# Substitutions in a minibinder against Acinetobacter uracil-DNA glycosylase

The target is uracil-DNA glycosylase from Acinetobacter.

Target sequence: MNINNELKSIYEAVWDNLLKDLYAFEDANEYTAPLLLKFPDDYFKSENKRIMFFGQETRGWQNKIDNELPSIEKIMNVYQRYFIENNMKYRDQKTKKMISRSSFRSGIVNLRGGLKKRNLSIDLIWNNINKIGRHGEKVGVNSRVREIEFEKFNVIPQEIELLKPNFLIFFTGPYRDKEILNKFPNLTIEKHLKFSSKELVLVKNAEGEIVGLRTYHPNYLKGFYSMLEPHCLDIITEVLK

Starting binder: DDDDDDLKIKKRVLIMEKLISELDNTDDPGKKKKLKKKILKKYKEFGFDKPFPDDDGYDEAKAAMKKIMKDD

The two are predicted to dock like this:
């Protein structure tokens, strides 16, 4: 099975309808291309458990929504280059070294290291709850663009069906809980007994099984590493052992 | 190589967590004022006030700093 051909087919099925609505929108050229996934051909041949990690949206993703939007395949190639080949790093123009200043990456790396110490080797799948970002904006896209994405480009359920992650982690804080429940109507969230519903919730399927968690972004300066992450490790270990 | 950058970033977040916890446990207004200045200095020194192309946590950290620096 060619995972990338299946991914491309998922995106192709909805692409023209997405662009039609976005191009009718006045400020379309201020928005990024959607986050489209791509993996090396042998990426999913391992016996490792798979964890899909969600950020909120990609800020500064290079391609714009305009008349010159690259092909689906070219946008997918940017994902593989950045996430897989460059290990979520970029070239520092002064030193020419590959570096990262991303707290999101550091949180994922630290969590993977913590799981490895617990004898869990995992394969990572990066995603965002919102596929379309906005150039030059630090806050996400406006509500109309998010509505268009949900109505015309709600591809994440199909990505999950294809890629079959064993566990979902949302580093999205409480601010995107409504979007999670809208995009995954068969999932529920339940407050963790030790933390507030803002800090840590369990994500459960229709059968009541824990299939994920939602917590703050690793840049949460009020206790992500000291308070939240150790419990995230416990939950993941219990579910995936 | 990968671990060096990520360990530095985690360590910076942990330093901020400890300082913010100390501020939350401090009642003296003069000590609070000194701690707020130190927290703001470290926040800028560590680069938490700067956006990254692929990091959506910038606004969350900025919102927390606004709460911390708000006068009574």
């Amino acid at each position: 099975m060619n995972i990338n051909n299946e991914l491309k087919s998922i995106y192709e099925a909805v692409w023209d309808n997405l662009l039609k609505d976005l191009y009718a929108f006045e400020d379309a050229n201020e928005y990024t291309a959607p986050l489209l996934l791509k993996f090396p051909d042998d990426y999913f041949k391992s016996e490792n458990k798979r964890i899909m990690f969600f950020g909120q949206e990609t800020r500064g993703w290079q391609n714009k929504i305009d008349n010159e939007l690259p092909s689906i395949e070219k946008i997918m190639n940017v994902y593989q280059r950045y996430f897989i080949e460059n290990n979520m790093k970029y070239r520092d123009q002064k030193t020419k070294k590959m570096i990262s200043r991303s707290s999101f990456r550091s949180g994922i790396v630290n969590l993977r290291g913590g799981l490895k110490k617990r004898n869990l080797s995992i394969d990572l799948i990066w995603n965002n709850i919102n596929k379309i970002g906005r150039h030059g904006e630090k806050v996400g896209v406006n509500s109309r663009v998010r509505e268009i994405e949900f109505e015309k480009f709600n591809v994440i359920p199909q990505e999950i069906e294809l890629l079959k992650p064993n566990f979902l982690i949302f580093f999205t804080g409480p601010y995107r809980d409504k979007e999670i429940l809208n995009k995954f109507p068969n999932l529920t969230i339940e407050k963790h007994l030790k933390f507030s519903s803002k800090e840590l919730v369990l994500v459960k399927n229709a059968e009541g099984e824990i299939v994920g968690l939602r917590t703050y972004h690793p840049n949460y300066l009020k206790g992500f590493y000291s308070m939240l992450e150790p419990h995230c490790l416990d939950i993941i270990t219990e579910v995936l052992k | 190589d990968d671990d060096d950058d990520d360990l530095k970033i985690k360590k910076r977040v942990l330093i901020m967590e400890k300082l913010i916890s100390e501020l939350d446990n401090t009642d003296d207004p003069g000590k609070k004022k000194k701690l707020k200045k130190k927290i703001l200095k470290k926040y800028k020194e560590f680069g938490f006030d700067k956006p990254f192309p692929d990091d959506d946590g910038y606004d969350e950290a900025k919102a927390a700093m606004k709460k911390i620096m708000k006068d009574d």

Every structure and outcome here is a computed prediction, with no binding measurements behind it.

## Trial 1: F48L

The first substitution, F48L, is predicted to be neutral. In the starting design, this binder loop residue rests against the target's N219 and L221. The smaller leucine only grazes those two and S103, so a snug aromatic fit here appears dispensable. The starting design remains the parent.

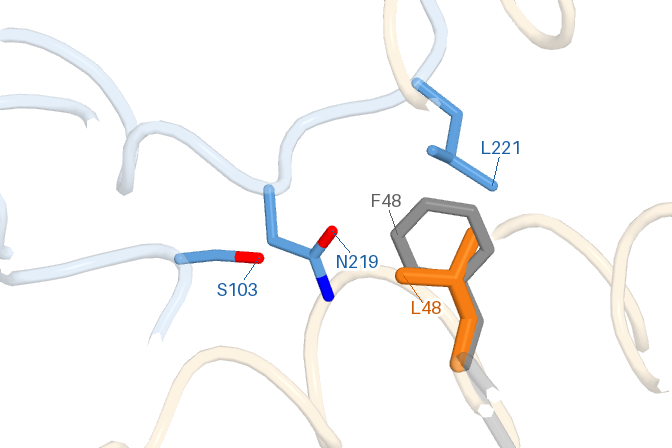
F48L beside target residues S103, N219 and L221, with the old side chain in gray, the new one in orange and the target's residues in blue. Only one of the repeated predictions is pictured each time, with dashes for its possible hydrogen bonds; the text counts only contacts that most of the models share.

## Trial 2: E17Q

E17Q, in the binder's first helix, performs on a par with the parent in silico. The glutamate lies against the target's L221, G223 and Y225, hydrogen-bonding to S226 and to the backbone from F224 to S226. Glutamine gives up the backbone bonds but keeps the one to S226 and touches K222 and G223. An uncharged polar group seems to serve about as well as the acid.

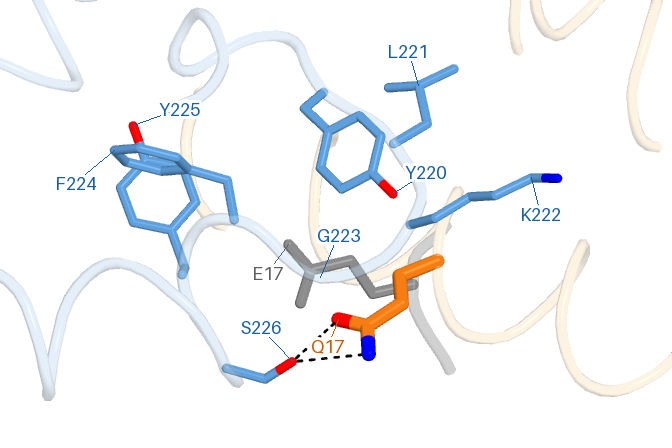
E17Q with the target segment from Y220 to S226.

## Trial 3: G57L

Replacing the binder's loop glycine with leucine, G57L, has no clear predicted effect. The glycine backbone hydrogen-bonds to the target's H217 and N219. Leucine loses those bonds and leans on the target's E57 and R59 instead, perhaps an even trade.

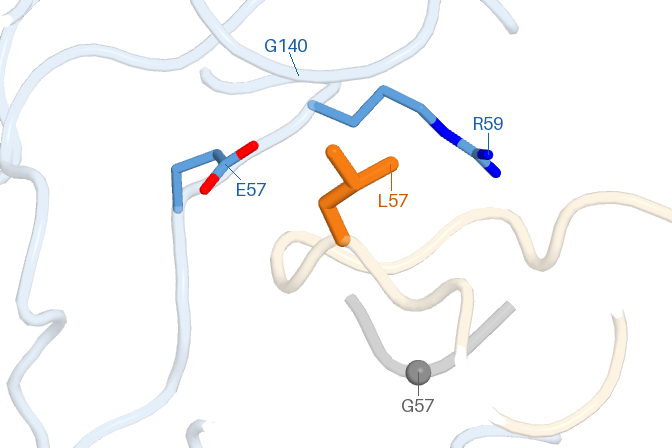
G57L near target residues E57, R59 and G140, with the old binder overlaid on the new pose.

## Trial 4: D54M

D54M also comes out neutral in the prediction. In the binder's loop, aspartate touches and hydrogen-bonds to the target's Y82. Methionine cannot keep that bond, but it lies against the target's W61 and Y82 and makes a backbone hydrogen bond with R59. A flexible, nonpolar side chain suits aromatic neighbors, which may offset the loss.

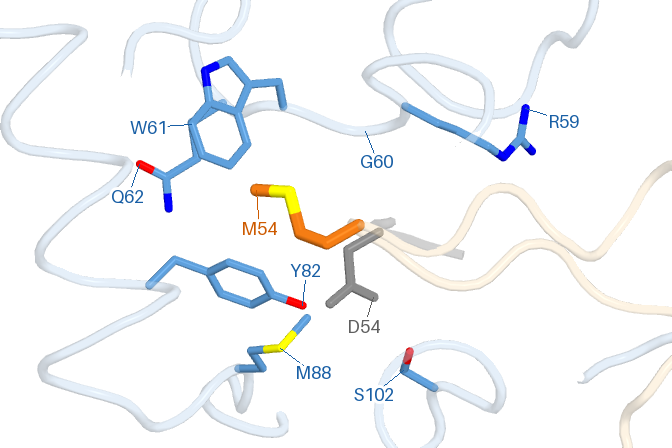
D54M among target residues including R59, W61 and Y82.

## Trial 5: A64I

A64I outperforms the parent in silico. Alanine, in the binder's third helix, makes no lasting contact with the target, whereas isoleucine reaches Y220 and K222. A tyrosine ring and the hydrocarbon stem of a lysine are both good partners for a branched, nonpolar side chain, so the gain probably comes from filling unused space.

Contacts shift elsewhere too. The binder's K10 swaps a hydrogen bond to the target's N110 for a salt bridge to E229, though that swap also occurs in the neutral trials 1 and 3. A64I is carried forward in the new parent.

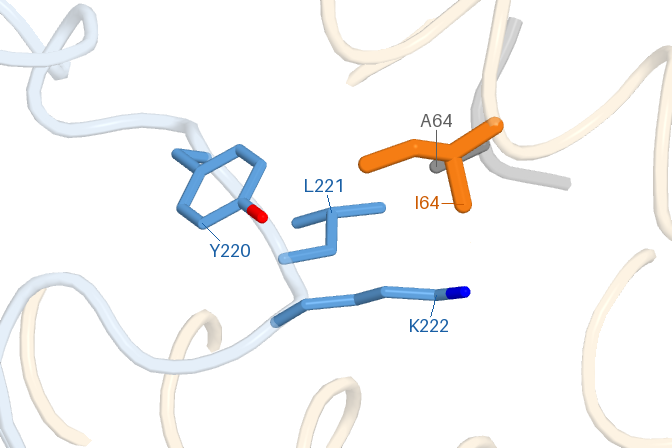
A64I with target residues Y220, L221 and K222.

## Trial 6: P53L

The prediction for P53L is essentially no change. The binder's loop proline touches the target's W61 and shares a backbone hydrogen bond with R59. Leucine preserves both and adds contact with the target's G60 and Y82, while binder K10 loses its salt bridge. Touching more of the target brings no net gain here.

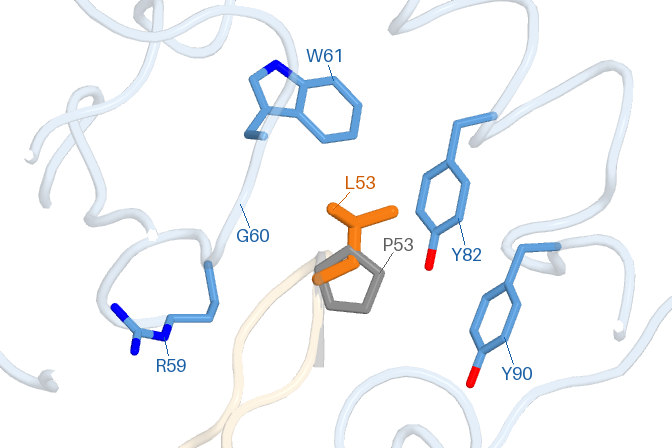
P53L amid target residues R59, G60, W61, Y82 and Y90.

## Trial 7: F48L

F48L, now on the parent carrying A64I, is again predicted to be neutral. Phenylalanine's contacts with the target's N219 and L221 give way to a light brush against S103 and L221. Seeing this in two backgrounds strengthens the inference that the ring is optional.

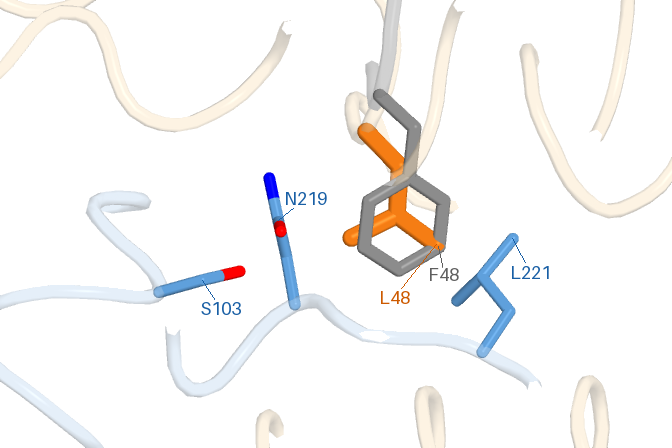
F48L in the A64I background, with target residues S103, N219 and L221.

## Trial 8: E17P

E17P underperforms the parent by a wide margin in silico. The binder's glutamate touches the target's L221 and G223 and hydrogen-bonds to S226. With proline, the binder cannot be placed reliably, so there are no new contacts to interpret. Proline lacks the backbone NH that a helix needs and tends to kink it. Since glutamine is tolerated, a disturbed first helix is a likelier cause than the missing charge.

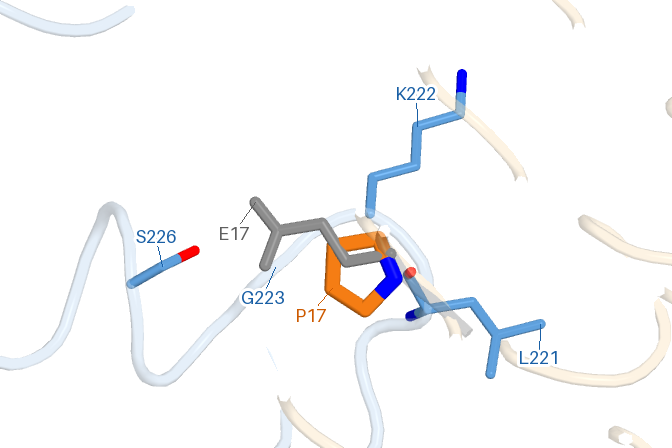
The site of E17P, with target residues L221, K222, G223 and S226.

## Trial 9: F48H

With F48H, the design stays level with the parent in silico. Histidine keeps phenylalanine's contact with the target's L221 and forms a hydrogen bond to N219, whose amide is a natural partner for a polar ring. Three quite different side chains now give similar results at binder position 48, suggesting a permissive site.

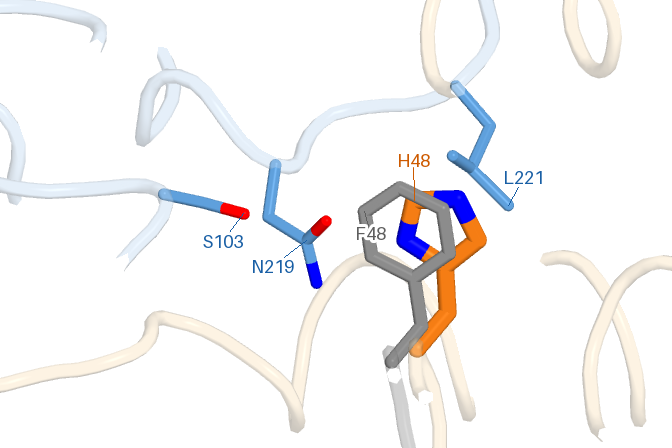
F48H next to target residues S103, N219 and L221.

## Trial 10: D55N

D55N is predicted to make little difference. This binder loop aspartate sits against the target's F104 and hydrogen-bonds to H217. Asparagine does both, and also touches the target's G55 and bonds to the backbone of Q56 and E57. Shape and hydrogen bonding may matter more here than charge, although the added bonds yield no clear benefit.

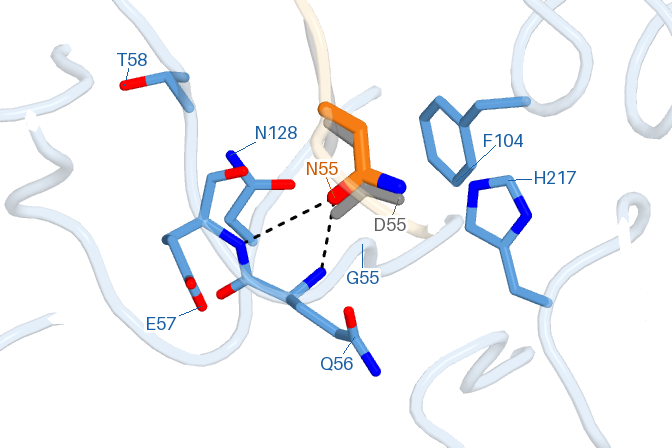
D55N surrounded by target residues including G55, Q56, E57, F104 and H217.

## Trial 11: K10A

K10A is predicted to be deleterious. From the binder's first helix, lysine stretches along the target's N110 and Y225 and forms a salt bridge with E229. Alanine retains only the Y225 contact. The binder also loses hydrogen bonds from the backbones of D6 and P53, to the target's N110 and R59 respectively.

The salt bridge alone is an unlikely explanation, because it also disappears in the neutral trials 6 and 9. The long side chain's fit against the target may count as well. The parent keeps its lysine.

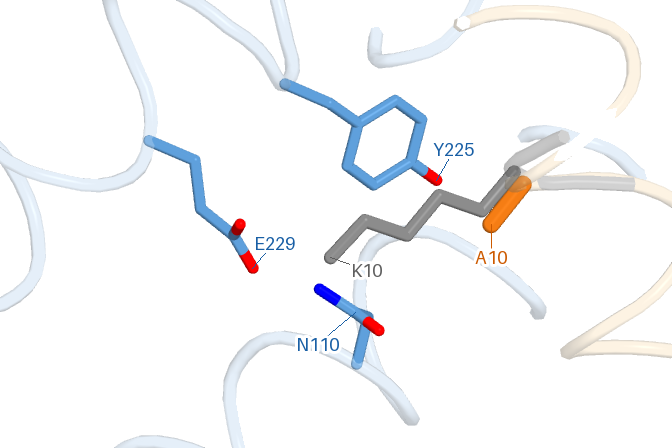
K10A facing target residues N110, Y225 and E229.

## Trial 12: Y58I

Y58I neither helps nor hurts in the prediction. In this parent, the binder's loop tyrosine makes only glancing contact with the target's N219, and isoleucine does the same. Neither side chain seems to contribute much in this pose.

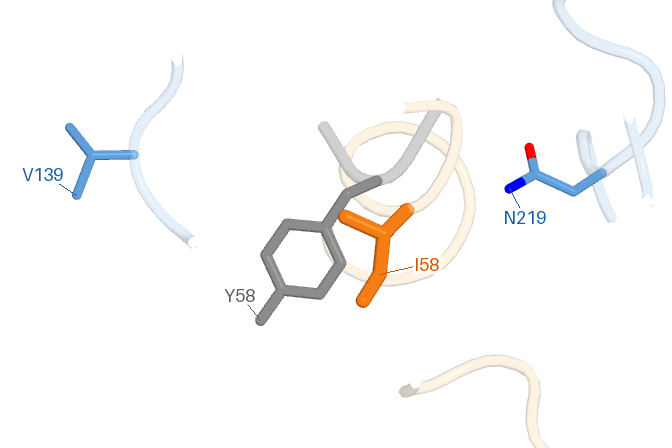
Y58I with target residues V139 and N219.

## Trial 13: D2Q

Near the binder's N-terminus, D2Q is computed to be neutral. Aspartate forms a salt bridge with the target's K89, whereas glutamine lies by V109 and N110 and hydrogen-bonds to the latter. The binder's neighboring D3 takes over the bridge to K89, so this acidic tail appears to have charges to spare.

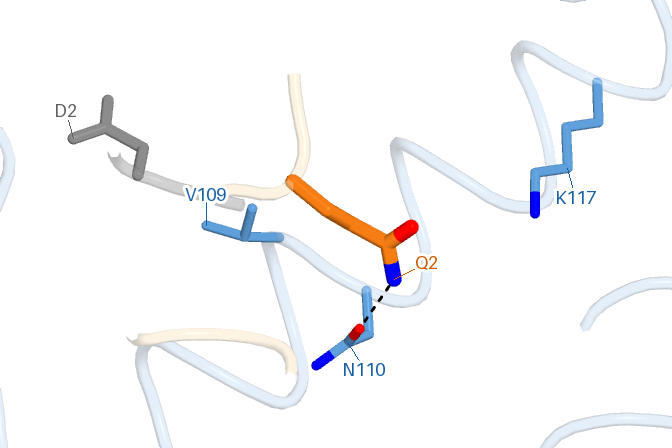
D2Q near target residues V109, N110 and K117, with the old binder superimposed on the new pose.

## Trial 14: M16Y

M16Y is predicted to be strongly deleterious. Methionine in the binder's first helix touches the target's L221, and so does tyrosine, so the local contacts do not explain the result. Elsewhere, some contacts appear and others vanish, including binder F48 with target N219 and binder E60 with target Y216. Possibly the bulky, rigid ring fits poorly where a flexible chain sits, unsettling the binder around L221. Methionine stays.

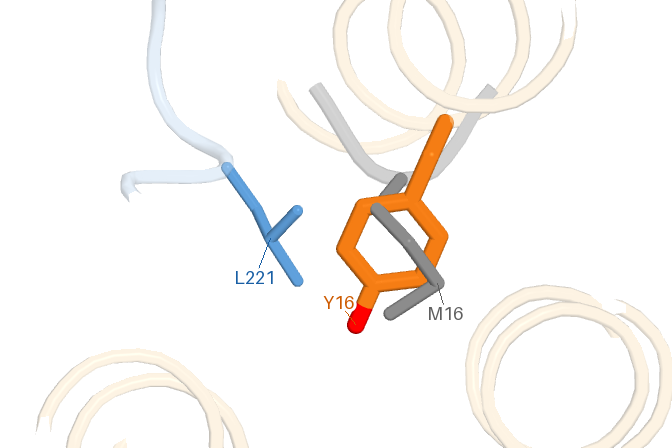
M16Y beside the target's L221.

## Trial 15: P51Q

P51Q is predicted to be beneficial. The binder's loop proline simply rests against the target's R59. Glutamine keeps that contact and adds a hydrogen bond, its amide oxygen being a good acceptor for arginine.

The loop's other contacts change too. Binder P53 moves from the target's W61 to Y82, binder Y58 gains contacts with the target's Q56 and Y175, and binder D56 no longer sits close to the like-charged target E57. The benefit could come from the new bond, from a loop freed of one proline's constraint, or both. P51Q joins A64I in the parent.

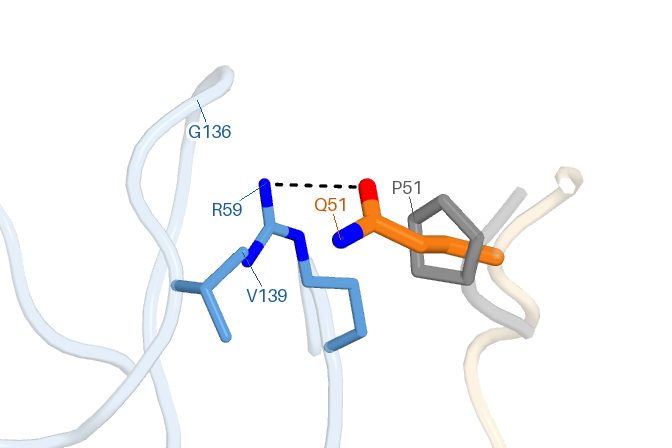
P51Q with target residues R59, G136 and V139.

## Trial 16: F52V

F52V underperforms the parent in silico. In the binder's loop, both phenylalanine and valine touch the target's Y90, R101 and S102, but valine offers less surface to the tyrosine ring and the arginine. Its neighbors also loosen their hold on the target's R59: Q51 loses its close fit and P53 its backbone hydrogen bond. The aromatic ring may therefore help seat the whole loop, and it is retained.

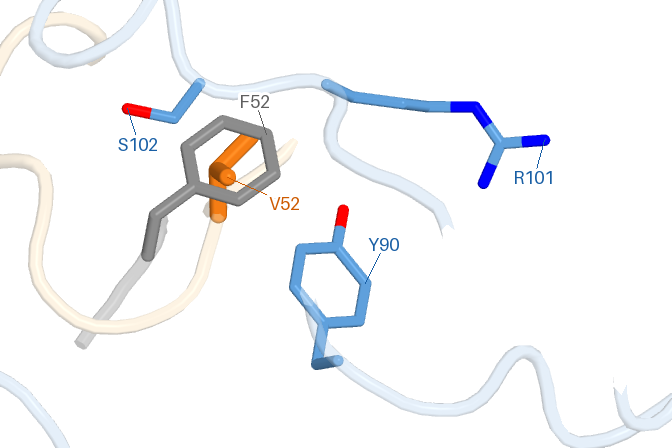
F52V against target residues Y90, R101 and S102.

## The final design

The best design carries A64I and P51Q. It far outperforms the starting design in silico, and its interface is predicted with confidence.

Final binder: DDDDDDLKIKKRVLIMEKLISELDNTDDPGKKKKLKKKILKKYKEFGFDKQFPDDDGYDEAKAIMKKIMKDD

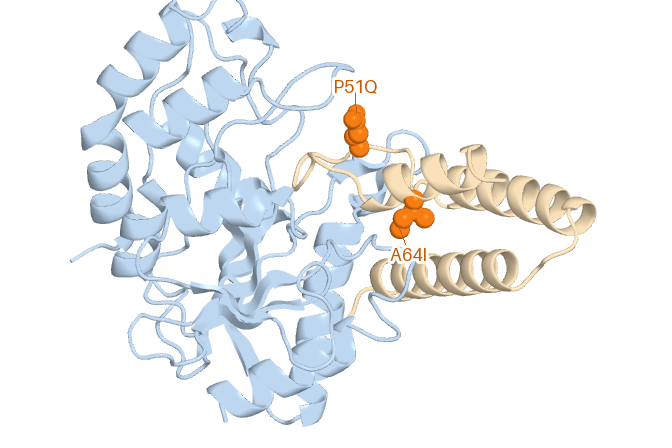
The final complex, with the target in pale blue, the binder in pale orange and the side chains that differ from the start as orange spheres.

## What this target wants from a binder

The predictions favor nonpolar cover over the target's stretch from Y220 to Y225. The binder's M16, I20, Y43, F48, A61 and I64 gather around L221, while V13 and L14 meet Y225. Isoleucine is preferred to alanine at binder position 64, where it reaches the target's Y220 and K222.

Along the first helix, the models favor keeping lysine at position 10, facing the target's N110, Y225 and E229, and flexible methionine at 16. Position 17 accepts glutamate or glutamine, both of which hydrogen-bond to the target's S226. Binder D6 pairs with target R105, though no trial tests its importance.

In the binder's loop, the predictions favor glutamine at 51 for the target's R59, and an aromatic ring at 52 for Y90 and R101. Binder D54 and D55 make hydrogen bonds to the target's Y82 and H217, yet neither charge appears essential. Positions 2, 48, 53, 57 and 58 also tolerate the replacements tried, without gaining from them.

The changes to avoid, according to the predictions, are proline at helical position 17 and tyrosine at 16, followed by trimming K10 to alanine or F52 to valine.